# Antibody Fv design against a Bacteroidaceae DUF3244 domain-containing protein

Target, the DUF3244 domain-containing protein: MRSPAKVPDVYLKDYLVTFDAFSSACTLELVDTETNETVYNQVIRAGGTSCLLPSTLKGRYLIRFVSESVAYWGYIDL

Starting Fv, each chain numbered sequentially: VH: EVQLVQSGAEVKKPGSSVKVSCKASGGFSSDSPLSWVRQAPGQGLEWMGGIAVIFNLANYAQKFQGRVTITADESTSTAYMELSSLRSEDTAVYYCARPNPRYLDLSIWGQGTLVTVSS VL: NFMLTQPHSVSESPGKTVTISCTRSSGKLSFRSVYWYQQRPGSAPTTVIYRGYNRASGVPDRFSGSIDSSSNSASLTISGLKTEDEADYYCQSLYGLPGYWVFGGGTKLTVL

Folding the sequences together gives this model.
Amino acid sequence: MRSPAKVPDVYLKDYLVTFDAFSSACTLELVDTETNETVYNQVIRAGGTSCLLPSTLKGRYLIRFVSESVAYWGYIDL
Amino acid sequence: EVQLVQSGAEVKKPGSSVKVSCKASGGFSSDSPLSWVRQAPGQGLEWMGGIAVIFNLANYAQKFQGRVTITADESTSTAYMELSSLRSEDTAVYYCARPNPRYLDLSIWGQGTLVTVSS
Amino acid sequence: NFMLTQPHSVSESPGKTVTISCTRSSGKLSFRSVYWYQQRPGSAPTTVIYRGYNRASGVPDRFSGSIDSSSNSASLTISGLKTEDEADYYCQSLYGLPGYWVFGGGTKLTVL
């Protein structure tokens, strides 16, 4: 899997993730960095710009946006 | 204690490739990535890319996209940065660096690897 | 993508105060995403300030960080300058969430 040609802006405020619209649908995934398990996923429709994460999640997660061709990833603290 | 130990200096011709290694004595962690940063003589720091080794995910700075490949071998605790199509302006010291997992500052740096590109 | 702009050089006398700026070109600069590094010749950088305001361990309290949202910039302030403060200083920020790092161009501090 390779980095996107253009890096999207992705922001977190409280439990709301906001981002530049993706041109095609993707899956937002959260992976717990202590267990290495995926604990949340959500399909983001083409043109979607936000996702509200479950407020019960606490800790450091790897967040990634996954499709067949492009992924963005980073770390968030909730 | 975590240390990052890099491979030795290299002299390369224009058009060739270089692959620099970085061994992490304490292994890799799941809560922070490993970064590659270069510095040309008399110039500033330039982030090239990074890798979340446990998850096998790499990010690249746009300037280096298509010329840089960052990989790792978890079994040997070694990361690699390969830069292709070398030019004289690629002459630099190449560092691997690890962020503090709590604060994300780049707190642990390898000793640096000088790559000289000359005809 | 964005750039971080620093003055190329600053100089000041021992005992005085210097401020080094770091301006983000596009998008909002957040205090949680600003870091400052000191680099001496021949050495790897070392952290001075993390997350905008916080001094790294062993860094004297005469070093301080600040954010000015109206100018979209961060500053490193060094008071009571000492000759050992002569070094290159880099700001660094994260692009979006921590997945992409961006360095400023660096500032050479000369203590006369």

All structures and binding effects described here were computed rather than measured, so however plausible, they remain predictions.

## CDR-H2, CDR-H1 and the light-chain loops

Trial 1 made heavy L57W in CDR-H2, where the leucine had rested against target Leu62 and Trp73. With this edit, engagement with the target was predicted to be enhanced, and it was carried forward. The tryptophan kept both contacts, reached target Arg64 and made a backbone hydrogen bond to target Trp73. The pose shifted, bringing heavy Gln65 onto target Arg2 and adding hydrogen bonds from heavy Asn59 and light Asn1 to the target backbone. The broad indole probably covered these strands better than leucine.

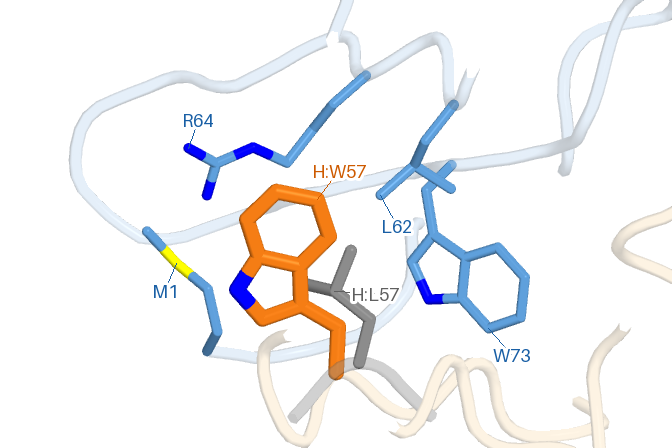
Heavy L57W beside target Met1, Leu62, Arg64 and Trp73, with the old side chain gray, the new one orange and target residues blue. Dashes in these pictures mark polar contacts in a single prediction; the text follows the consensus of the predictions, so the two can differ.

Trial 2 combined heavy D31F + light P98L. Heavy Asp31 in CDR-H1 had touched target Arg60 and bonded to it through its backbone, while light Pro98 in CDR-L3 had lain against target Tyr75, their backbones hydrogen-bonded. Following these edits, the Fv was predicted to bind more weakly than the best design so far. The phenylalanine met target Thr33, and the leucine left target Tyr75 for Pro8, Val10, Phe65, Tyr72 and Trp73. The new hydrophobic contacts apparently did not repay the lost hydrogen bonds, though neither edit could be blamed alone.

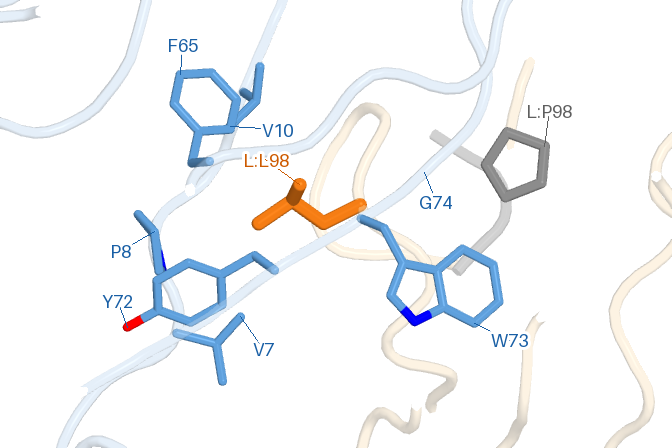
Light P98L among target Pro8, Val10, Phe65, Tyr72 and Trp73, with the earlier binder laid onto the new pose.

Trial 3 tried heavy D31I alone, again replacing the aspartate beside target Arg60. The variant's computed affinity sank far below that of the best design so far. The isoleucine found no lasting contact, and the pose moved. A branched hydrophobe may have disturbed how this loop sat against the target.

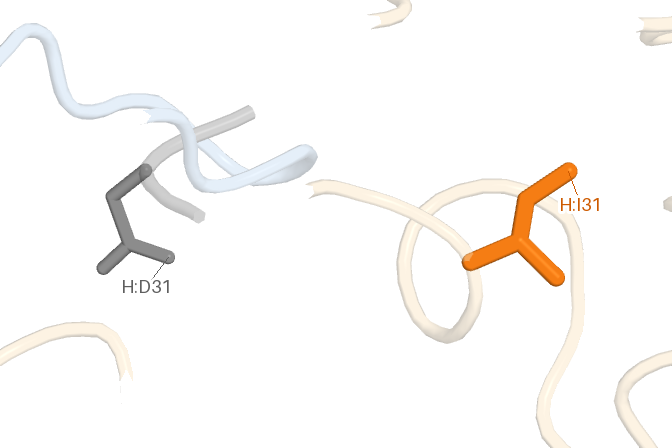
Heavy D31I, with the earlier binder laid onto the new pose.

Trial 4 made heavy N59S in CDR-H2. The asparagine had touched target Tyr72 and Trp73, hydrogen-bonding to both the backbone and side chain of the latter. Versus the best design so far, the variant was predicted to be a much weaker binder. It could not be placed reliably on the target. Serine was probably too short to reproduce the amide's bonds.

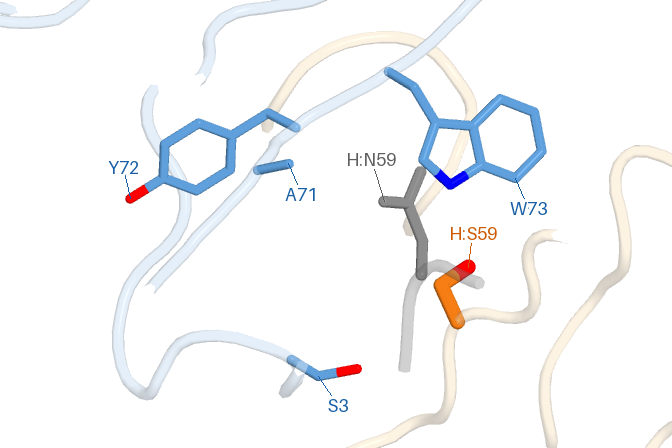
Heavy N59S with target Ser3, Ala71, Tyr72 and Trp73.

Trial 5 introduced heavy P33N in CDR-H1, where the proline had nestled against target Trp73 and Tyr75. Engagement was expected to be severely impaired by this edit. No dependable binding geometry emerged. A flexible, polar residue plausibly suited those aromatic rings less well than the compact proline.

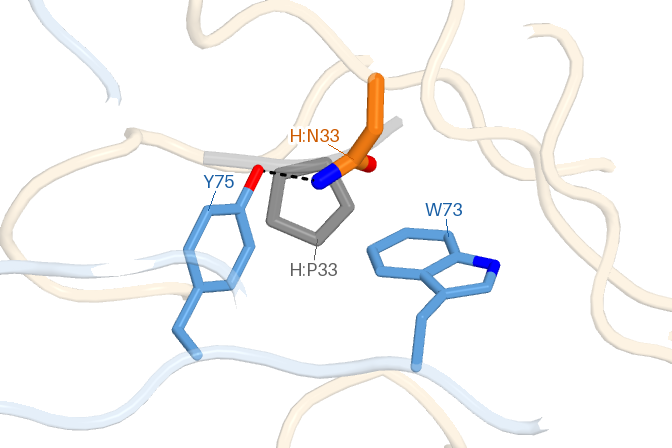
Heavy P33N with target Trp73 and Tyr75.

Trial 6 paired light K28R + light Y100S. Light Lys28 in CDR-L1 had lacked a stable partner, whereas light Tyr100 in CDR-L3 had covered target Val7. After these edits, modelled binding was far weaker, and the pose was uncertain. Loss of the aromatic cover seemed the likelier cause, but the edits were not tested separately.

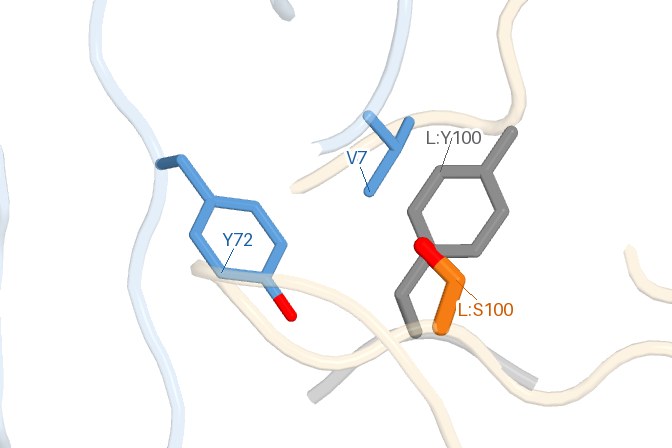
Light Y100S near target Val7 and Tyr72, with the variant laid onto the earlier design's pose.

## Heavy-chain contacts around target Thr33, Trp73 and Tyr75

Trial 7 made heavy S30V in CDR-H1. The serine had touched target Thr33 and hydrogen-bonded to its backbone, while its own backbone bonded to target Tyr75. Predicted affinity stayed about level with the best design so far, and the edit was not kept. Valine lost the hydroxyl's bond but retained the other contacts, and light Leu97 traded target Ile76 for Ile63 and Gly74. The hydroxyl therefore appeared dispensable.

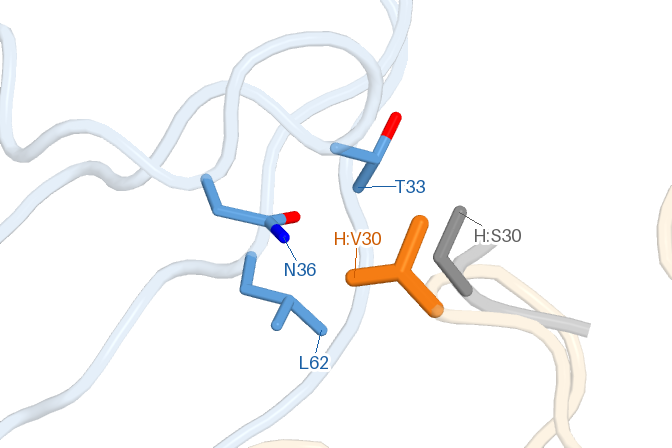
Heavy S30V with target Thr33, Asn36 and Leu62.

Trial 8 tested heavy N59D, changing the amide that had bonded to target Trp73 and touched Tyr72. Against the best design so far, this variant was computed to be by far the weaker binder. Its position on the target was unresolved. Aspartate matches asparagine in size but adds a charge and cannot donate a side-chain hydrogen bond. Together with the serine result, this suggested that the amide itself mattered.

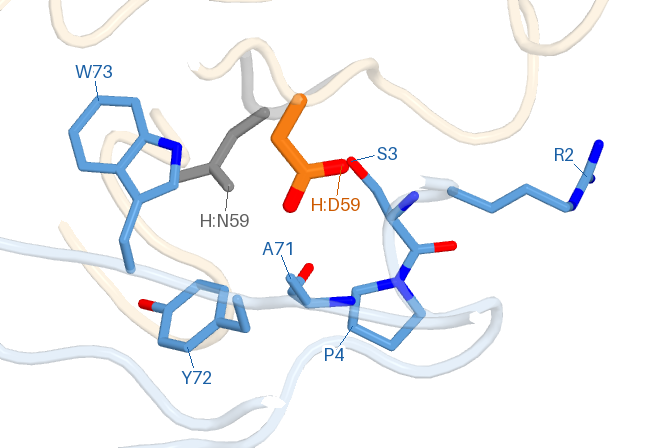
Heavy N59D near target Ser3, Ala71, Tyr72 and Trp73, with the variant laid onto the earlier design's pose.

Trial 9 made heavy P33L at the proline facing target Trp73 and Tyr75. With leucine there, predicted engagement was impaired. Both rings remained in contact, but neighbouring backbone bonds changed: heavy Ser30 lost its bond to target Tyr75, and heavy Asp31 switched from target Arg60 to Tyr75. Leucine was less costly than asparagine had been, so proline probably supplied both a nonpolar surface and a useful loop shape.

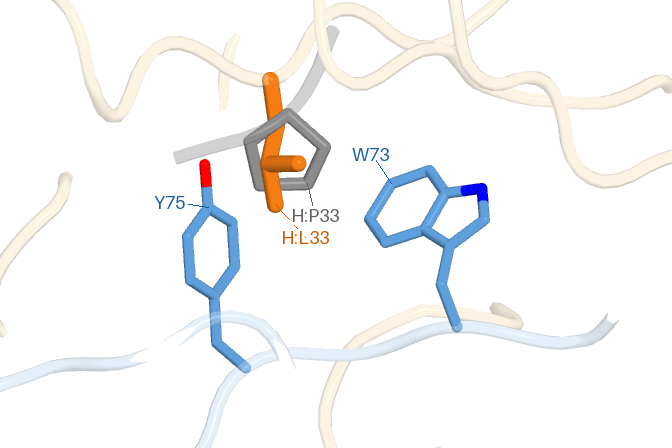
Heavy P33L with target Trp73 and Tyr75.

## CDR-H3 and target Arg60

Trial 10 introduced heavy P101Y in CDR-H3, where the proline's backbone had hydrogen-bonded to target Arg60. Following this edit, the Fv was predicted to bind more strongly, and heavy P101Y was carried forward alongside L57W. The tyrosine kept the bond and also lay against the arginine, although heavy Asp31 lost its own bond to that residue. Aromatic rings pair well with arginine's long chain and flat charged group, which may explain the gain.

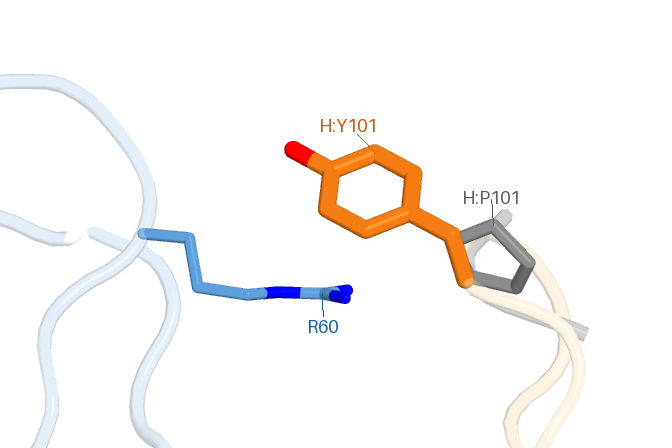
Heavy P101Y with target Arg60.

## CDR-L3 and the heavy loops along the target's strands

Trial 11 applied heavy D31F + light P98L to the updated design. Heavy Asp31 had now only grazed target Thr33 and Tyr75, while light Pro98 had retained its packing and backbone bond with target Tyr75. Modelled affinity fell far below that of the best design so far. The phenylalanine touched target Thr33 and Arg60, and the leucine again abandoned target Tyr75, this time for Pro8, Val10, Tyr72 and Trp73. Heavy Ser30, Trp57 and Tyr60 each lost a contact, suggesting that the pair unsettled the wider interface.

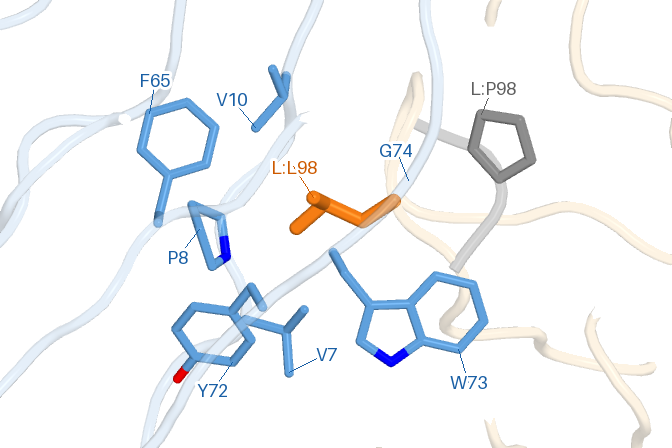
Light P98L among target Pro8, Val10, Tyr72 and Trp73, with the earlier binder laid onto the new pose.

Trial 12 combined heavy W57Q + light Y95V. The tryptophan had spanned target Val31, Leu62, Arg64 and Trp73, and the CDR-L3 tyrosine had leaned on target Val7. Versus the best design so far, the variant was expected to be much the weaker binder. Glutamine kept the backbone bond to target Trp73 but turned toward target Ala71 and Tyr72, and valine held no steady contact. Losing either aromatic surface could have contributed.

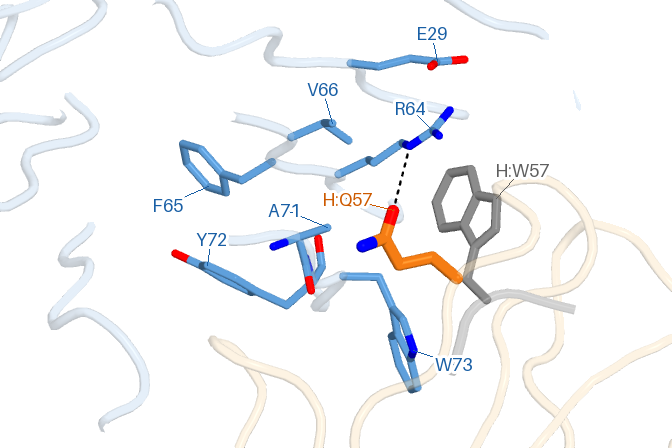
Heavy W57Q with target Arg64, Ala71, Tyr72 and Trp73 among the residues shown.

Trial 13 made light P98N alone, replacing the proline that had packed and paired backbones with target Tyr75. Engagement was predicted to be greatly impaired. Asparagine bonded to that tyrosine's backbone through its side chain, but the original contacts disappeared. Heavy Trp57 also lost target Val31 and Leu62, and heavy Gln65 lost target Arg2. The proline probably held CDR-L3 in a shape that helped seat both chains.

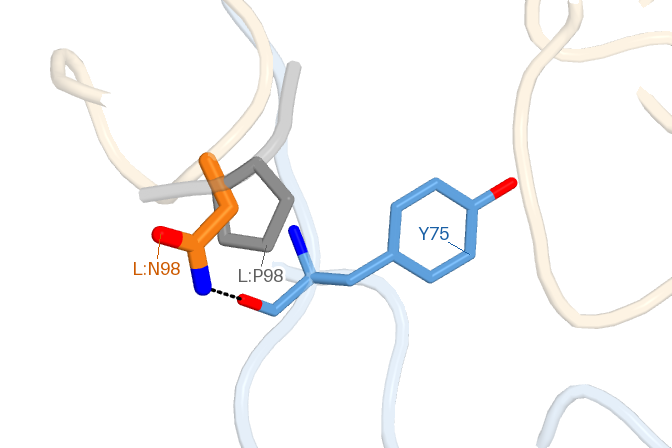
Light P98N with target Tyr75.

## Heavy-chain contacts around target Arg60, Arg64 and Trp73

Trial 14 paired heavy A58T + heavy L104D. The CDR-H2 alanine had only brushed target Ser3 and Trp73, and the CDR-H3 leucine had scarcely reached target Arg60. Following these edits, computed binding was stronger, and both were carried forward. The threonine's backbone bonded to target Trp73, while heavy Trp57 lost its corresponding bond. The aspartate formed a salt bridge with target Arg60, despite the like charge of target Asp77 nearby. Heavy Tyr101 lost its contacts with that arginine, and heavy Asp31 settled against it. The salt bridge was a plausible source of the gain, but neither edit was isolated.

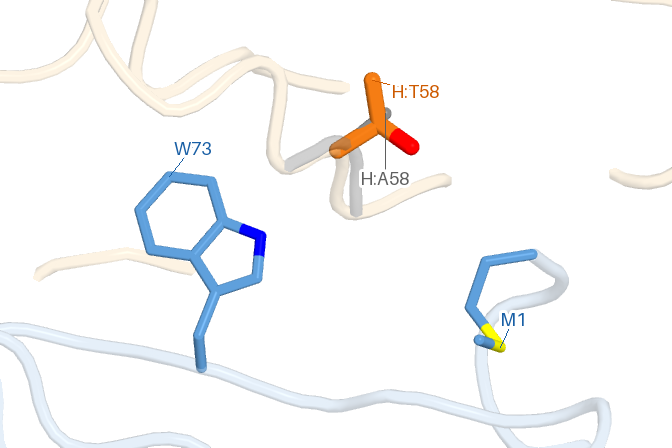
Heavy A58T with target Met1 and Trp73.

Trial 15 made heavy W57A, removing the indole that had covered target Val31, Leu62, Arg64 and Trp73. The variant's predicted affinity dropped far below that of the best design so far. Alanine reached only target Trp73, and heavy Ser32 lost its backbone bond to target Tyr75. Heavy Phe55 gained contact with target Thr33, which apparently could not replace so much buried surface.

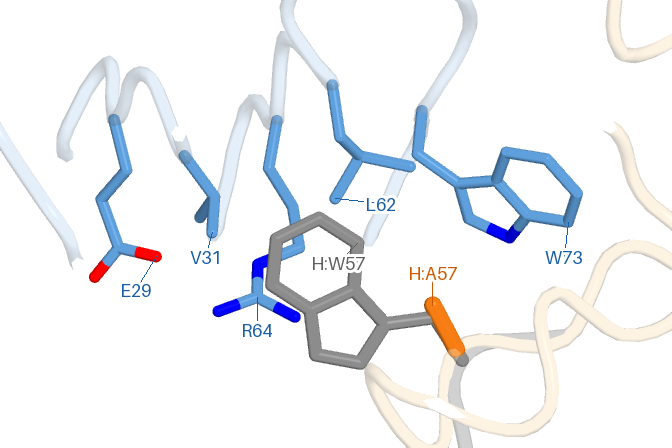
Heavy W57A with target Glu29, Val31, Leu62, Arg64 and Trp73.

Trial 16 tried heavy W57D, replacing the same tryptophan over the same patch. Compared with the best design so far, the variant was modelled as the weaker binder, though by less than the alanine variant. Aspartate touched target Arg64 and Trp73 and formed a salt bridge with the arginine, while the changes elsewhere matched those seen with alanine. Charge pairing probably recovered part of what was lost by leaving target Val31 and Leu62.

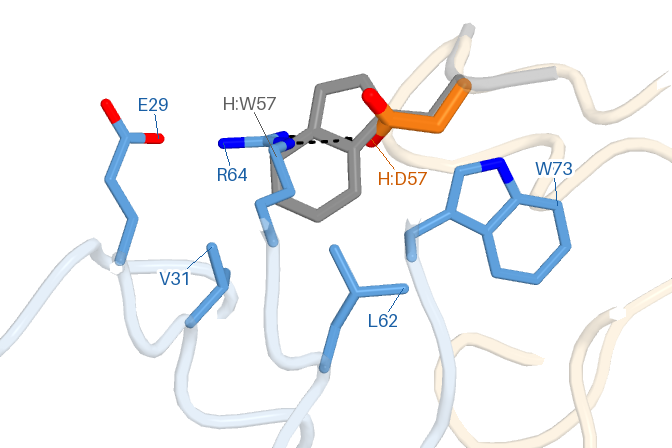
Heavy W57D with target Glu29, Val31, Leu62, Arg64 and Trp73.

## Backbone contacts at target Tyr75 and Val10

Trial 17 combined heavy S32H + light Y95N. The CDR-H1 serine's backbone had bonded to target Tyr75, and the light-chain tyrosine had touched target Val7 and Asp9 while pairing backbones with target Val10. Engagement was predicted to be roughly preserved, and the edits were not kept. Histidine only skimmed target Tyr75, and asparagine retained just target Val7. Heavy Asp31 left target Arg60 to bond with target Thr33, and light Leu97 gained packing and a backbone bond with target Tyr72. These new contacts may have offset the losses.

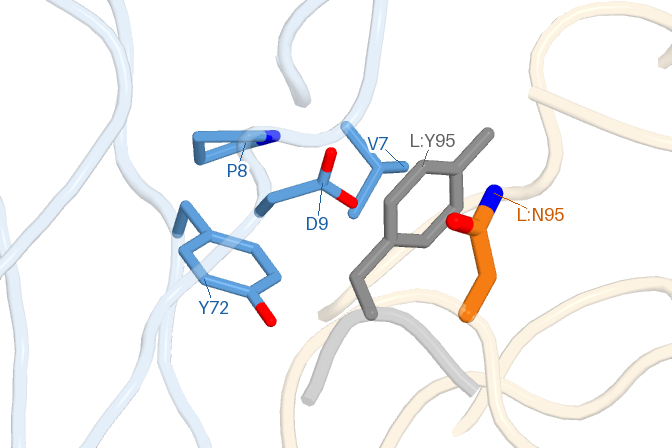
Light Y95N with target Val7, Pro8, Asp9 and Tyr72.

## The whole interface

The best design overall carried heavy L57W + A58T + P101Y + L104D, with the light chain unchanged. It was predicted to bind far better than the starting Fv, and its interface was modelled with moderate confidence.

Final design: VH: EVQLVQSGAEVKKPGSSVKVSCKASGGFSSDSPLSWVRQAPGQGLEWMGGIAVIFNWTNYAQKFQGRVTITADESTSTAYMELSSLRSEDTAVYYCARPNYRYDDLSIWGQGTLVTVSS VL: NFMLTQPHSVSESPGKTVTISCTRSSGKLSFRSVYWYQQRPGSAPTTVIYRGYNRASGVPDRFSGSIDSSSNSASLTISGLKTEDEADYYCQSLYGLPGYWVFGGGTKLTVL

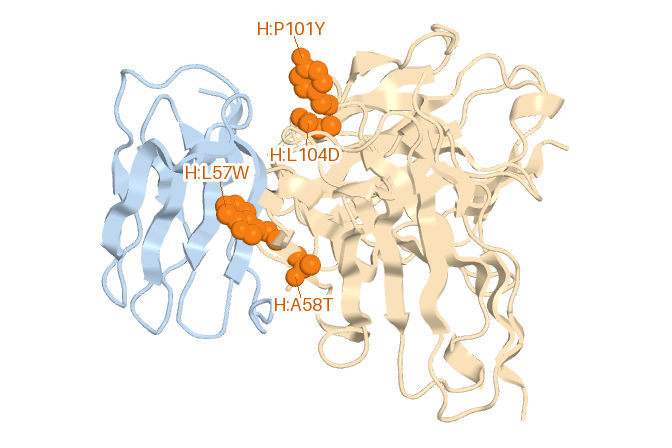
The final complex, with the target pale blue, the binder pale orange and side chains that differ from the start as orange spheres.

The predictions favored a binder that enclosed target Trp73 and Tyr75 and covered the neighbouring patch of target Val31, Leu62 and Arg64. That meant a large aromatic at heavy 57, the asparagine amide at heavy 59, and prolines at heavy 33 and light 98. Near target Arg60, they favored tyrosine at heavy 101 and aspartate at heavy 104, the latter tested only together with threonine at heavy 58. Aspartate at heavy 31 looked worth keeping, as did tyrosine at light 100 over target Val7, though the evidence for the tyrosine came from a paired edit.

Heavy 30 tolerated valine, and heavy 32 and light 95 tolerated a joint change, without predicted gain. The predictions disfavored small or polar residues at heavy 57, serine or aspartate at heavy 59, bulky hydrophobes at heavy 31, and replacing the proline at either heavy 33 or light 98, even when the substitute still touched the target.